# An antibody Fv against bis(5'-nucleosyl)-tetraphosphatase

An arginine near the N terminus of bis(5'-nucleosyl)-tetraphosphatase [asymmetrical] offers a binder three things: a positive charge, a long side chain to lie against, and the backbone of a β-strand. Around it lie acidic residues on neighbouring strands and a loop carrying hydrophobic side chains.

Target sequence: MLRKKTIGLIIFKKQGPAIRYLLLHHGGDYWNFPKGRPEAGEAERETALRELREETGIGEVKVIDGFLDGYDYDFDTKIENGEKQQINKTAIFFLGEVGETAVEVSHEHLDFGWFDYETALKRLFYQNGRDLLKRVHKFIVAGQEIVL

Starting Fv: VH: EVQLQESGPSLVKPSQTLSLTCSVTGDSFRFRNLSWIRKFPGNKLEYMGYIFSSGNTHYHPSLKSRISITRDTSKNQHYLQLSSVTTEDTATYYCANDDGDYWGEGTLVTVSA VL: DIVLTQSPATLSVTPGDSVSLSCRASQSVDNDLHWYQQKSHESPRLLIKYAKTLESGIPSRFSGSGSGTDFTLSINSVETEDFGMYFCQQVQYLPLTFGGGTKLEIK

Co-folded model of the target and the binder:
């Protein structure tokens, strides 16, 4: 079974009491977080920051200590000789806070959006991404309670 | 600080089920993806399987009929069960995160009549 | 399963020597190879991720190189705390697999 790993950043910003999450539009109903594959010699954090910059133009982000989470799933594909290749895809994510920033989506994406928690849950195409956002939101809210 | 600690019996009789617990303290979000690894006498390491935050599992094919990896997220604990053990299952058992940067201290399990 | 063959099985050196440890994969794993150190009665310690990336807190005398099937862990000027076992691990294919290890010992 082949394992494919991608690394990304879940990006949020605070607008008063509201928390907004950045999602990228890939096509149709498919919205997801910025992520991509590691390049040779990159640490995972470097991959996440590079993919964010390439996909959104965001270069200034506060990576939040104490958060690294993700999901995986399996699927089958066919290889050139007609045999099945089972693939496990793993996606891991750092958490990043930004201030006011411009977003310039790469050619690979149709659009972007800043969504509140409930809207972001509805936009995320896969259940594993929605479950991840629930954990992220809980983490951010818990951090705010500690400060208070 | 993140810490992992294995616990369970140090001696198990052949044909019984080996049951171990991994307790995670510190940042529980980072350890929702957890692996079990064992080290045999002679320094051979074997990846046994993992459980992801999704609840998905993957097992080494040689263990698939005998292994179960489960968790209790409310207790921040993960569990390994290995059924029908033989003396060949004598090893030091570790839990580790999927990235391999945090490992438990390990627990020696001896399978002997 | 991907077989990782480490050589030599044992390497005897004097502190201050520079050494290279080999890991060969039975098929390409691209850059998806990690290196661990394990001393007696300790848990494995991650040294190198993705063939070349030095883990935080690991001394710069450690470095990794290679890709595909042939990988090398290098230690420039071995120190007394470096003696122990070294393992490679491939992470591209499930099941994940480890090499048989190289023992680095004092001459």
């Amino acid at each position: 079974m082949l394992r494919k790993k991608t690394i990304g950043l879940i990006i949020f910003k605070k607008q008063g009491p509201a928390i907004r999450y950045l999602l990228l539009h890939h096509g149709g109903d498919y919205w997801n977080f910025p992520k991509g594959r590691p390049e040779a010699g990159e640490a995972e954090r470097e991959t996440a920051l590079r993919e964010l910059r390439e996909e959104t133009g965001i270069g200034e982000v506060k990576v939040i200590d104490g958060f690294l989470d993700g999901y995986d799933y399996d699927f089958d594909t066919k290889i050139e000789n007609g045999e099945k290749q089972q693939i496990n895809k793993t996606a891991i994510f750092f958490l990043g806070e930004v201030g006011e920033t411009a977003v310039e989506v790469s050619h690979e994406h149709l659009d972007f959006g800043w969504f509140d928690y409930e809207t972001a849950l509805k936009r995320l195409f896969y259940q594993n991404g929605r479950d991840l956002l629930k954990r992220v939101h809980k983490f951010i809210v818990a951090g705010q309670e500690i400060v208070l | 600080e993140v810490q992992l600690q294995e616990s369970g019996p140090s001696l198990v009789k052949p044909s019984q089920t080996l049951s171990l617990t991994c307790s995670v303290t510190g940042d529980s979000f980072r350890f929702r993806n957890l692996s079990w690894i064992r080290k045999f006498p002679g320094n051979k390491l074997e990846y046994m399987g993992y459980i992801f935050s999704s609840g998905n599992t993957h097992y080494h094919p040689s263990l698939k009929s005998r292994i179960s990896i489960t968790r209790d997220t409310s207790k921040n604990q993960h569990y390994l069960q290995l059924s029908s053990v033989t003396t060949e299952d004598t090893a030091t058992y570790y839990c580790a995160n999927d990235d391999g940067d945090y490992w438990g201290e390990g627990t020696l399990v001896t399978v002997s009549a | 399963d991907i077989v990782l063959t480490q050589s030599p099985a044992t390497l005897s050196v004097t502190p201050g020597d520079s050494v290279s440890l080999s890991c060969r994969a039975s098929q390409s794993v691209d850059n998806d190879l990690h290196w661990y150190q394990q001393k007696s009665h300790e848990s494995p310690r991650l040294l190198i991720k993705y063939a070349k990336t030095l883990e935080s807190g690991i001394p710069s005398r450690f470095s990794g190189s290679g890709s595909g099937t042939d990988f090398t862990l290098s230690i420039n000027s071995v120190e007394t705390e470096d003696f122990g076992m070294y393992f490679c691990q491939q992470v591209q294919y499930l099941p994940l697999t480890f090499g048989g290890g190289t023992k680095l010992e004092i001459k």

All structures and outcomes here are computational, predicted rather than measured in an experiment. Numbering is sequential along each chain, and Fv residues are marked VH or VL. Each mutant is built on and compared with the reference, the best design up to that point.

Initially, VH D98 forms a salt bridge with that arginine, target R3, and CDR-L3 hydrogen-bonds to the backbone of target M1 and R3. CDR-H2 covers target D72, while CDR-H1 reaches target G66 and F139.

## VH F29W, VH F52L and VL Y93E

With these three substitutions, the modelled interaction gets much weaker. In the reference, VH F29 rests on target F139, VH F52 on target D72 and T90, and VL Y93 on target L2. One ring grows and two disappear, but the mutant has no reliable pose to show which change matters.

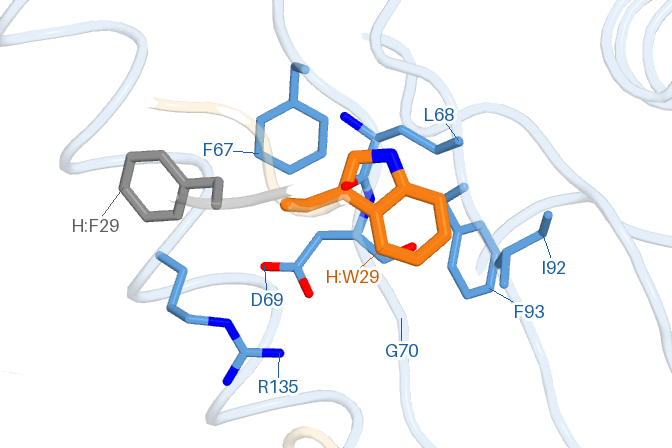
VH F29W overlaid on the reference pose near target F67, L68 and R135, with the old side chain gray, the new one orange and the target blue. Throughout, dashed lines are the polar contacts of just the one model drawn; some don't hold up in repeat predictions, and the text doesn't count them.

## VH R32K, F52L and D98K

This combination greatly weakens the modelled interaction, and its placement is uncertain. VH R32K keeps a positive charge near target R135, and VH F52L again removes a ring. VH D98K turns the salt-bridge partner of target R3 into a like charge, a plausible but unisolated cause.

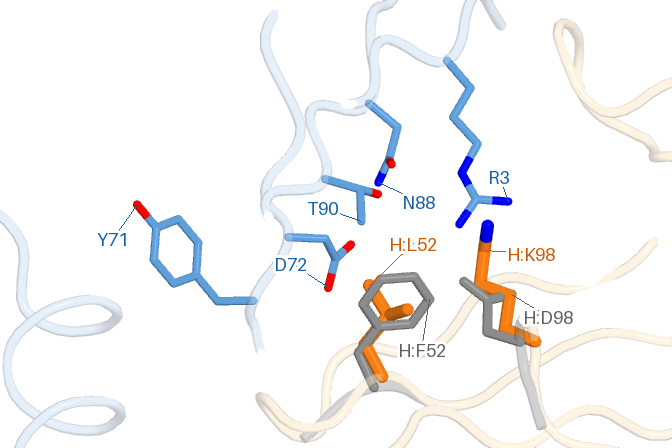
VH F52L and D98K overlaid on the reference pose, with target R3, D72 and T90.

## VH F29Y and VL L94I

The modelled interaction gets stronger with this pair, and the mutant becomes the reference. VH Y29 keeps the contact with target F139 and adds target F67. VL I94 retains the backbone hydrogen bond to target M1 but no longer lies against target R3. Elsewhere, VH H58 gains hydrogen bonds to target D74 and N88, so the benefit may be partly indirect.

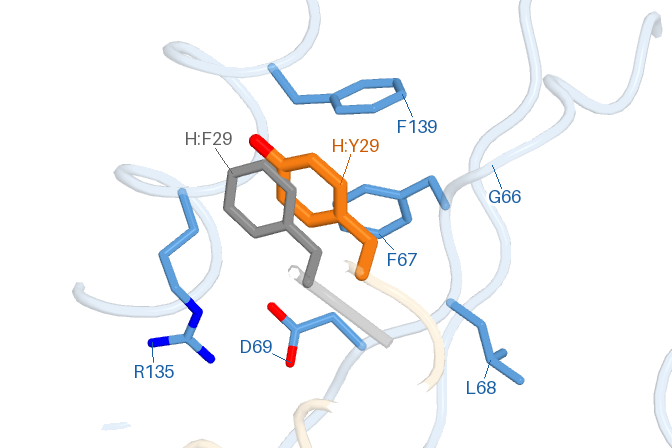
VH F29Y beside target F67 and F139.

## VH R30S, VL Q92L and VL I94Y

Together these leave the modelled interaction far weaker, with no dependable pose. VH R30 only grazes target L68 in the reference, whereas VL Q92 and I94 bond to the backbone of target R3 and M1. New side chains could disturb that pairing, although the effects cannot be separated.

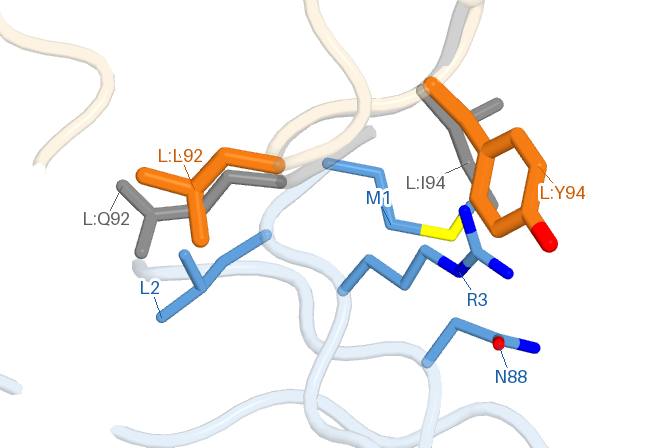
VL I94Y and Q92L with target M1, L2, R3 and N88.

## VH N56R

This single substitution leaves the modelled interaction essentially unchanged, and it is not kept. VH N56 hydrogen-bonds to target D72; arginine instead forms salt bridges with target D72 and D74, while VH H58 loses contact with target M1. The cost of desolvating charges and ordering a long side chain may cancel the attraction.

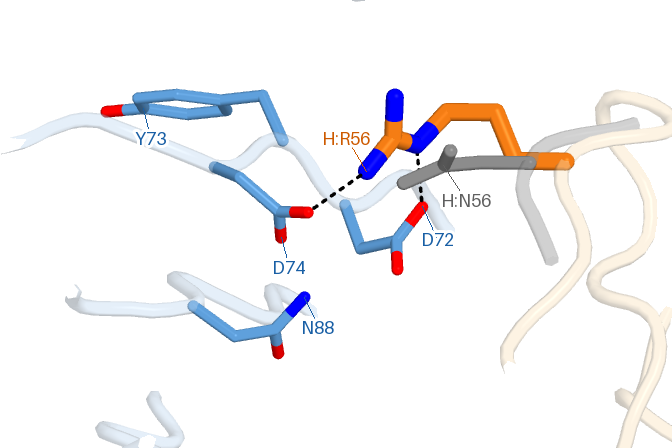
VH N56R beside target D72 and D74.

## VH N33K, VH S54R and VL I94M

These substitutions strengthen the modelled interaction, and all three are carried forward. VH N33 has no consistent contact, but lysine forms a salt bridge with target D72 and a hydrogen bond with target T90. VH S54 merely brushes target D72, whereas arginine pairs with target D69. VL M94 restores packing against target R3.

Matching the acidic strand probably helps, even though VH K33 and R54 approach the like charges of target R3 and R135. No substitution can be credited alone. Meanwhile, VH Y29 leaves target F139.

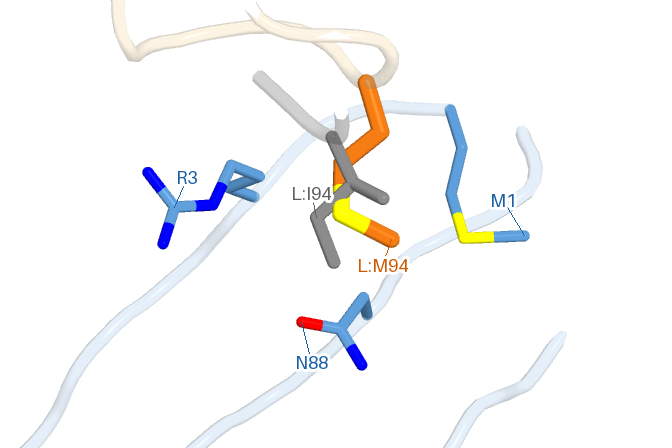
VL I94M among target M1, R3 and N88.

## VH N56G, VH D99Y and VL Y93F

The modelled interaction becomes much weaker with this set, and no pose is trustworthy. Glycine removes the VH N56 side chain beside target D72, and VH D99Y gives up a salt bridge to target K5. These losses look more serious than removing the hydroxyl of VL Y93 near target L2, but that is an inference.

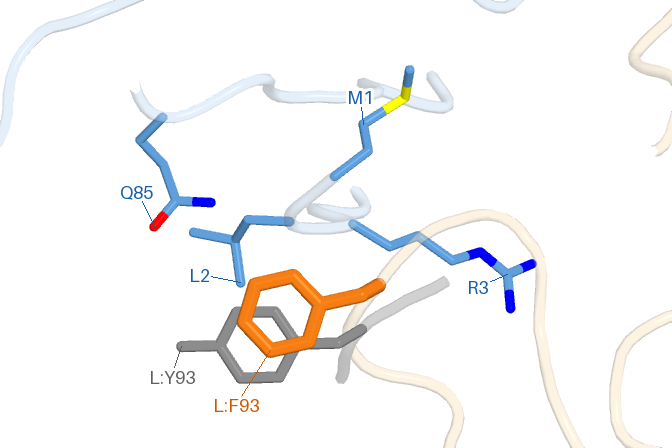
VL Y93F near target M1 and L2.

## VL Q92N and M94Y

The pair makes little difference to the modelled interaction, so the reference stands. The shorter VL N92 loses contact with target L2, and VL Y94 trades packing on target M1 for a hydrogen bond to target R3. Both backbone hydrogen bonds survive. Tyrosine can therefore fit at VL 94, at least in this setting.

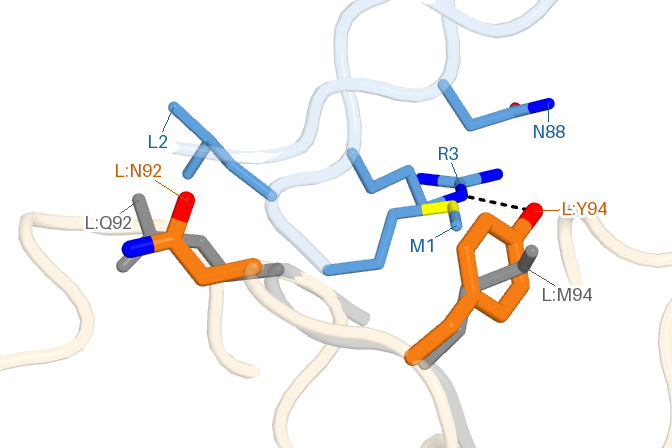
VL M94Y and Q92N along target M1, L2 and R3.

## VH Y29E, VH F52Y and VL L96P

Here the modelled interaction weakens sharply, leaving the docking unresolved. In the reference, VH Y29 touches target G66, VH F52 covers target G70, Y71 and D72, and VL L96 meets target R3. A new charge, an extra hydroxyl or proline's backbone constraint could each be responsible.

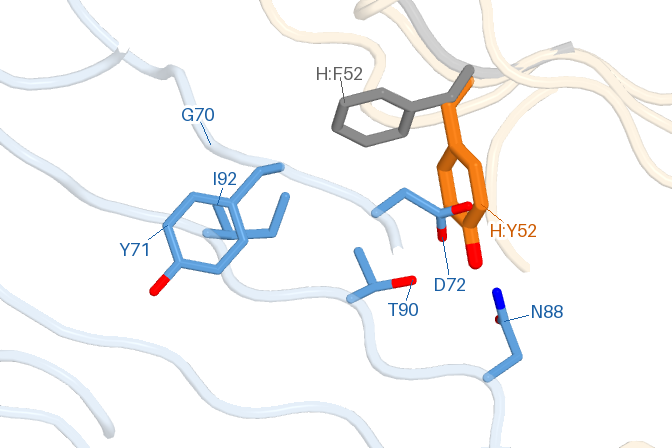
VH F52Y overlaid on the reference pose, with target G70, Y71 and D72.

## VH R32Y

Tyrosine at VH 32 makes the modelled interaction stronger and joins the reference. By this stage VH R32 touches target I92 and forms a salt bridge with target E44, but also lies near positive target K5. Tyrosine hydrogen-bonds to both K5 and E44 and packs against target E44, L68 and I92. A neutral hydroxyl on a ring appears to suit this mixture of opposite charges and hydrophobic surface.

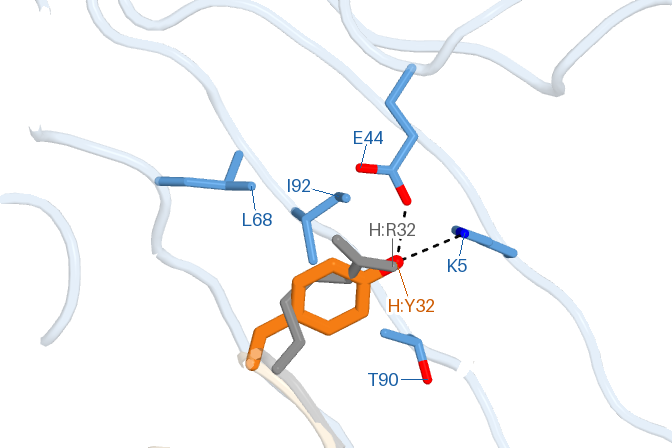
VH R32Y among target K5, E44, L68 and I92.

## VH Y29G and VL Y93L

These two make the modelled interaction far weaker. VH Y29 sits against target G66 and L68, while glycine scarcely reaches that loop. VL L93 still touches target L2 and adds target M1. VH K33 also loses its bonds to target D72 and T90, suggesting that glycine loosens CDR-H1, though the VL change may contribute.

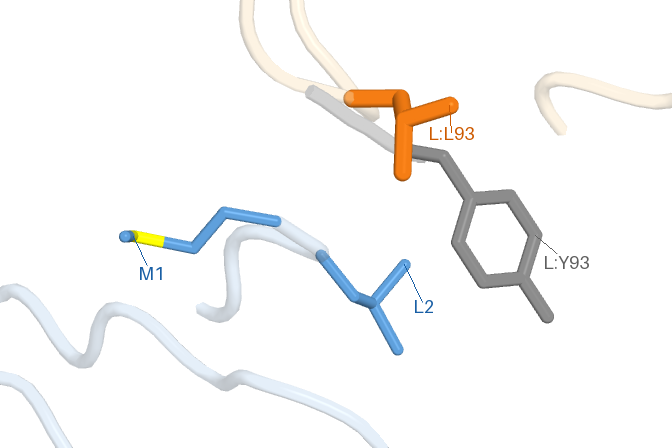
VL Y93L beside target M1 and L2.

## VH Y32F

Removing this one hydroxyl weakens the modelled interaction. VH F32 still packs against target L68 and I92, and touches target D69, but the hydrogen bonds to target K5 and E44 are gone. Those bonds probably account for part of tyrosine's advantage.

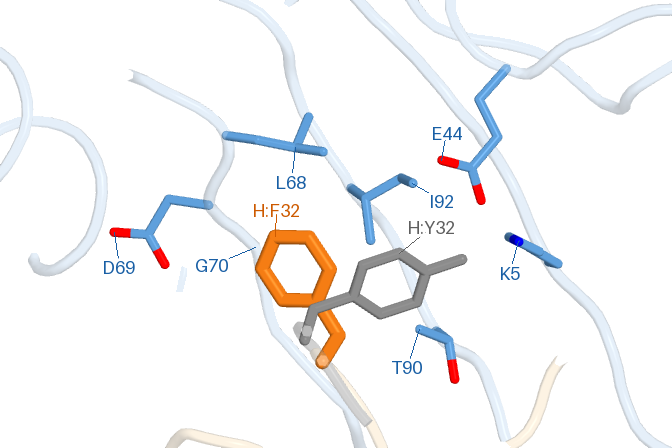
VH Y32F with target K5, E44, L68 and I92.

## VH R30L, VH Y50R and VL T53I

A much weaker modelled interaction follows from these three, without a credible pose. VH R30 hardly meets target L68, and VL T53 rests on target G41. VH Y50 hydrogen-bonds to target D72 and N88, making its replacement a reasonable suspect, although it is not tested alone.

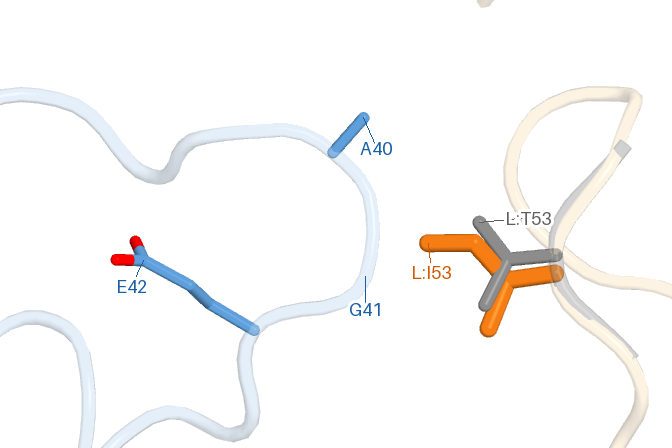
VL T53I overlaid on the reference pose near target A40, G41 and E42.

## VH Y32L and R54T

With both substitutions the modelled interaction stays about level, and neither is adopted. VH L32 keeps contact with target L68 and I92 but cannot bond to target K5 or E44. VH T54 touches target Y71, giving up the salt bridge to target D69 and the closeness to target R135. Relief of that repulsion might offset the losses, but the contacts do not settle it.

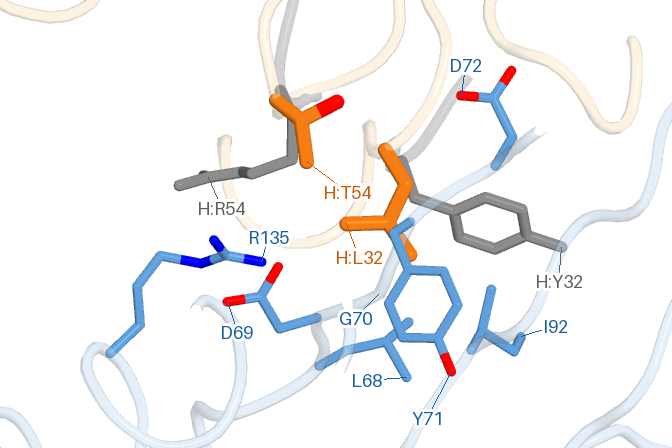
VH Y32L and R54T with target L68, D69, Y71, I92 and R135.

## VH Y29W, Y32S and N56H

The modelled interaction is greatly weakened by this trio, and the pose is indeterminate. Serine is probably too short to span target K5, E44, L68 and I92 as VH Y32 does. The larger VH W29 and H56 may also disturb contacts with target L68 and D72, respectively.

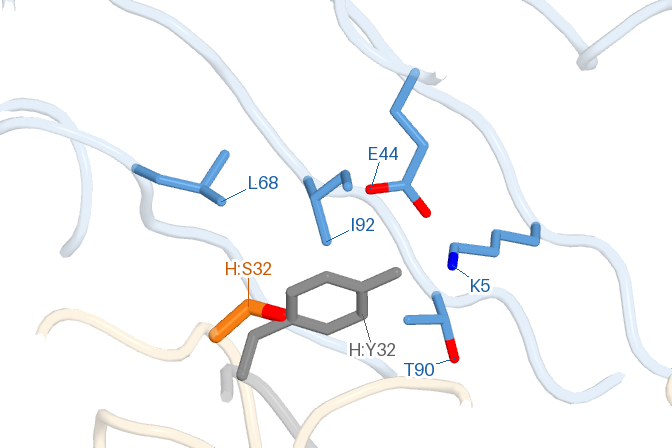
VH Y32S near target K5, E44, L68 and I92.

## VH Y32L, VL V91D and VL M94W

This mutant's modelled interaction is far weaker. VH L32 again lacks the hydrogen bonds to target K5 and E44. VL D91 keeps the backbone bond to target R3, but VL W94 loses contact with target N88, and VH Y50 no longer hydrogen-bonds to that residue. Since VH L32 is tolerated alongside VH T54, the added charge or bulk in CDR-L3 is suspect.

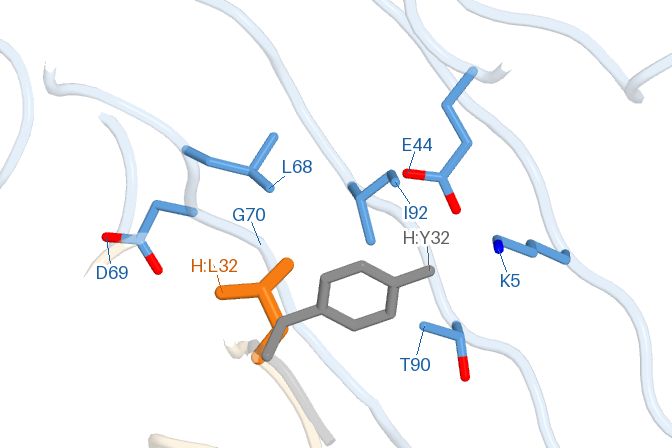
VH Y32L with target L68, D69 and I92.

## What the target asks of a binder

The best design is the VH R32Y mutant, which also carries VH F29Y, N33K and S54R and VL L94M. Its interface is confidently modelled, and its predicted interaction is far stronger than that of the starting Fv.

Final Fv: VH: EVQLQESGPSLVKPSQTLSLTCSVTGDSYRFYKLSWIRKFPGNKLEYMGYIFSRGNTHYHPSLKSRISITRDTSKNQHYLQLSSVTTEDTATYYCANDDGDYWGEGTLVTVSA VL: DIVLTQSPATLSVTPGDSVSLSCRASQSVDNDLHWYQQKSHESPRLLIKYAKTLESGIPSRFSGSGSGTDFTLSINSVETEDFGMYFCQQVQYMPLTFGGGTKLEIK

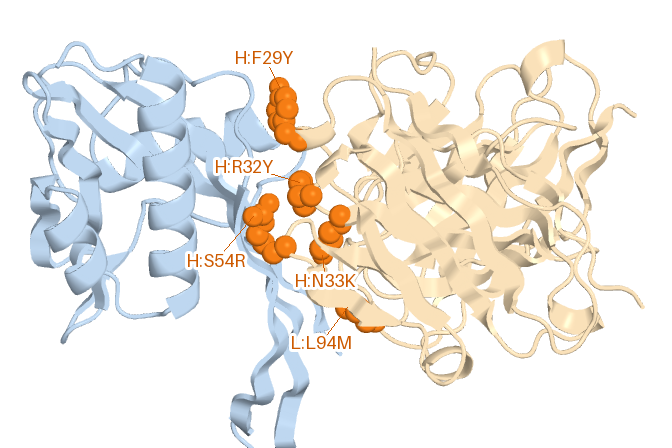
The final complex, with the target pale blue, the Fv pale orange and side chains that differ from the start as orange spheres.

The predictions favor tyrosine at VH 32, where it meets both the target K5–E44 charge pair and hydrophobic target L68 and I92. Along the acidic strand, they favor hydrogen-bond donors around target D72, supplied by VH K33, Y50 and N56, with VH F52 lying alongside. More positive charge at VH 56 brings no predicted gain, and VH R54 can be exchanged in at least one combination.

At the target's N terminus, the favored designs keep the CDR-L3 backbone bonds to M1 and R3, with methionine at VL 94, though other side chains fit. They also retain acidic VH D98 and D99 opposite target R3 and K5, and a ring at VH 29 against the target G66–L68 loop.

The most direct warning is against swapping VH Y32 for phenylalanine. On the less certain evidence of combined substitutions, the predictions also discourage removing the CDR-H3 acids, replacing VH Y50 or F52, and putting glycine or glutamate at VH 29.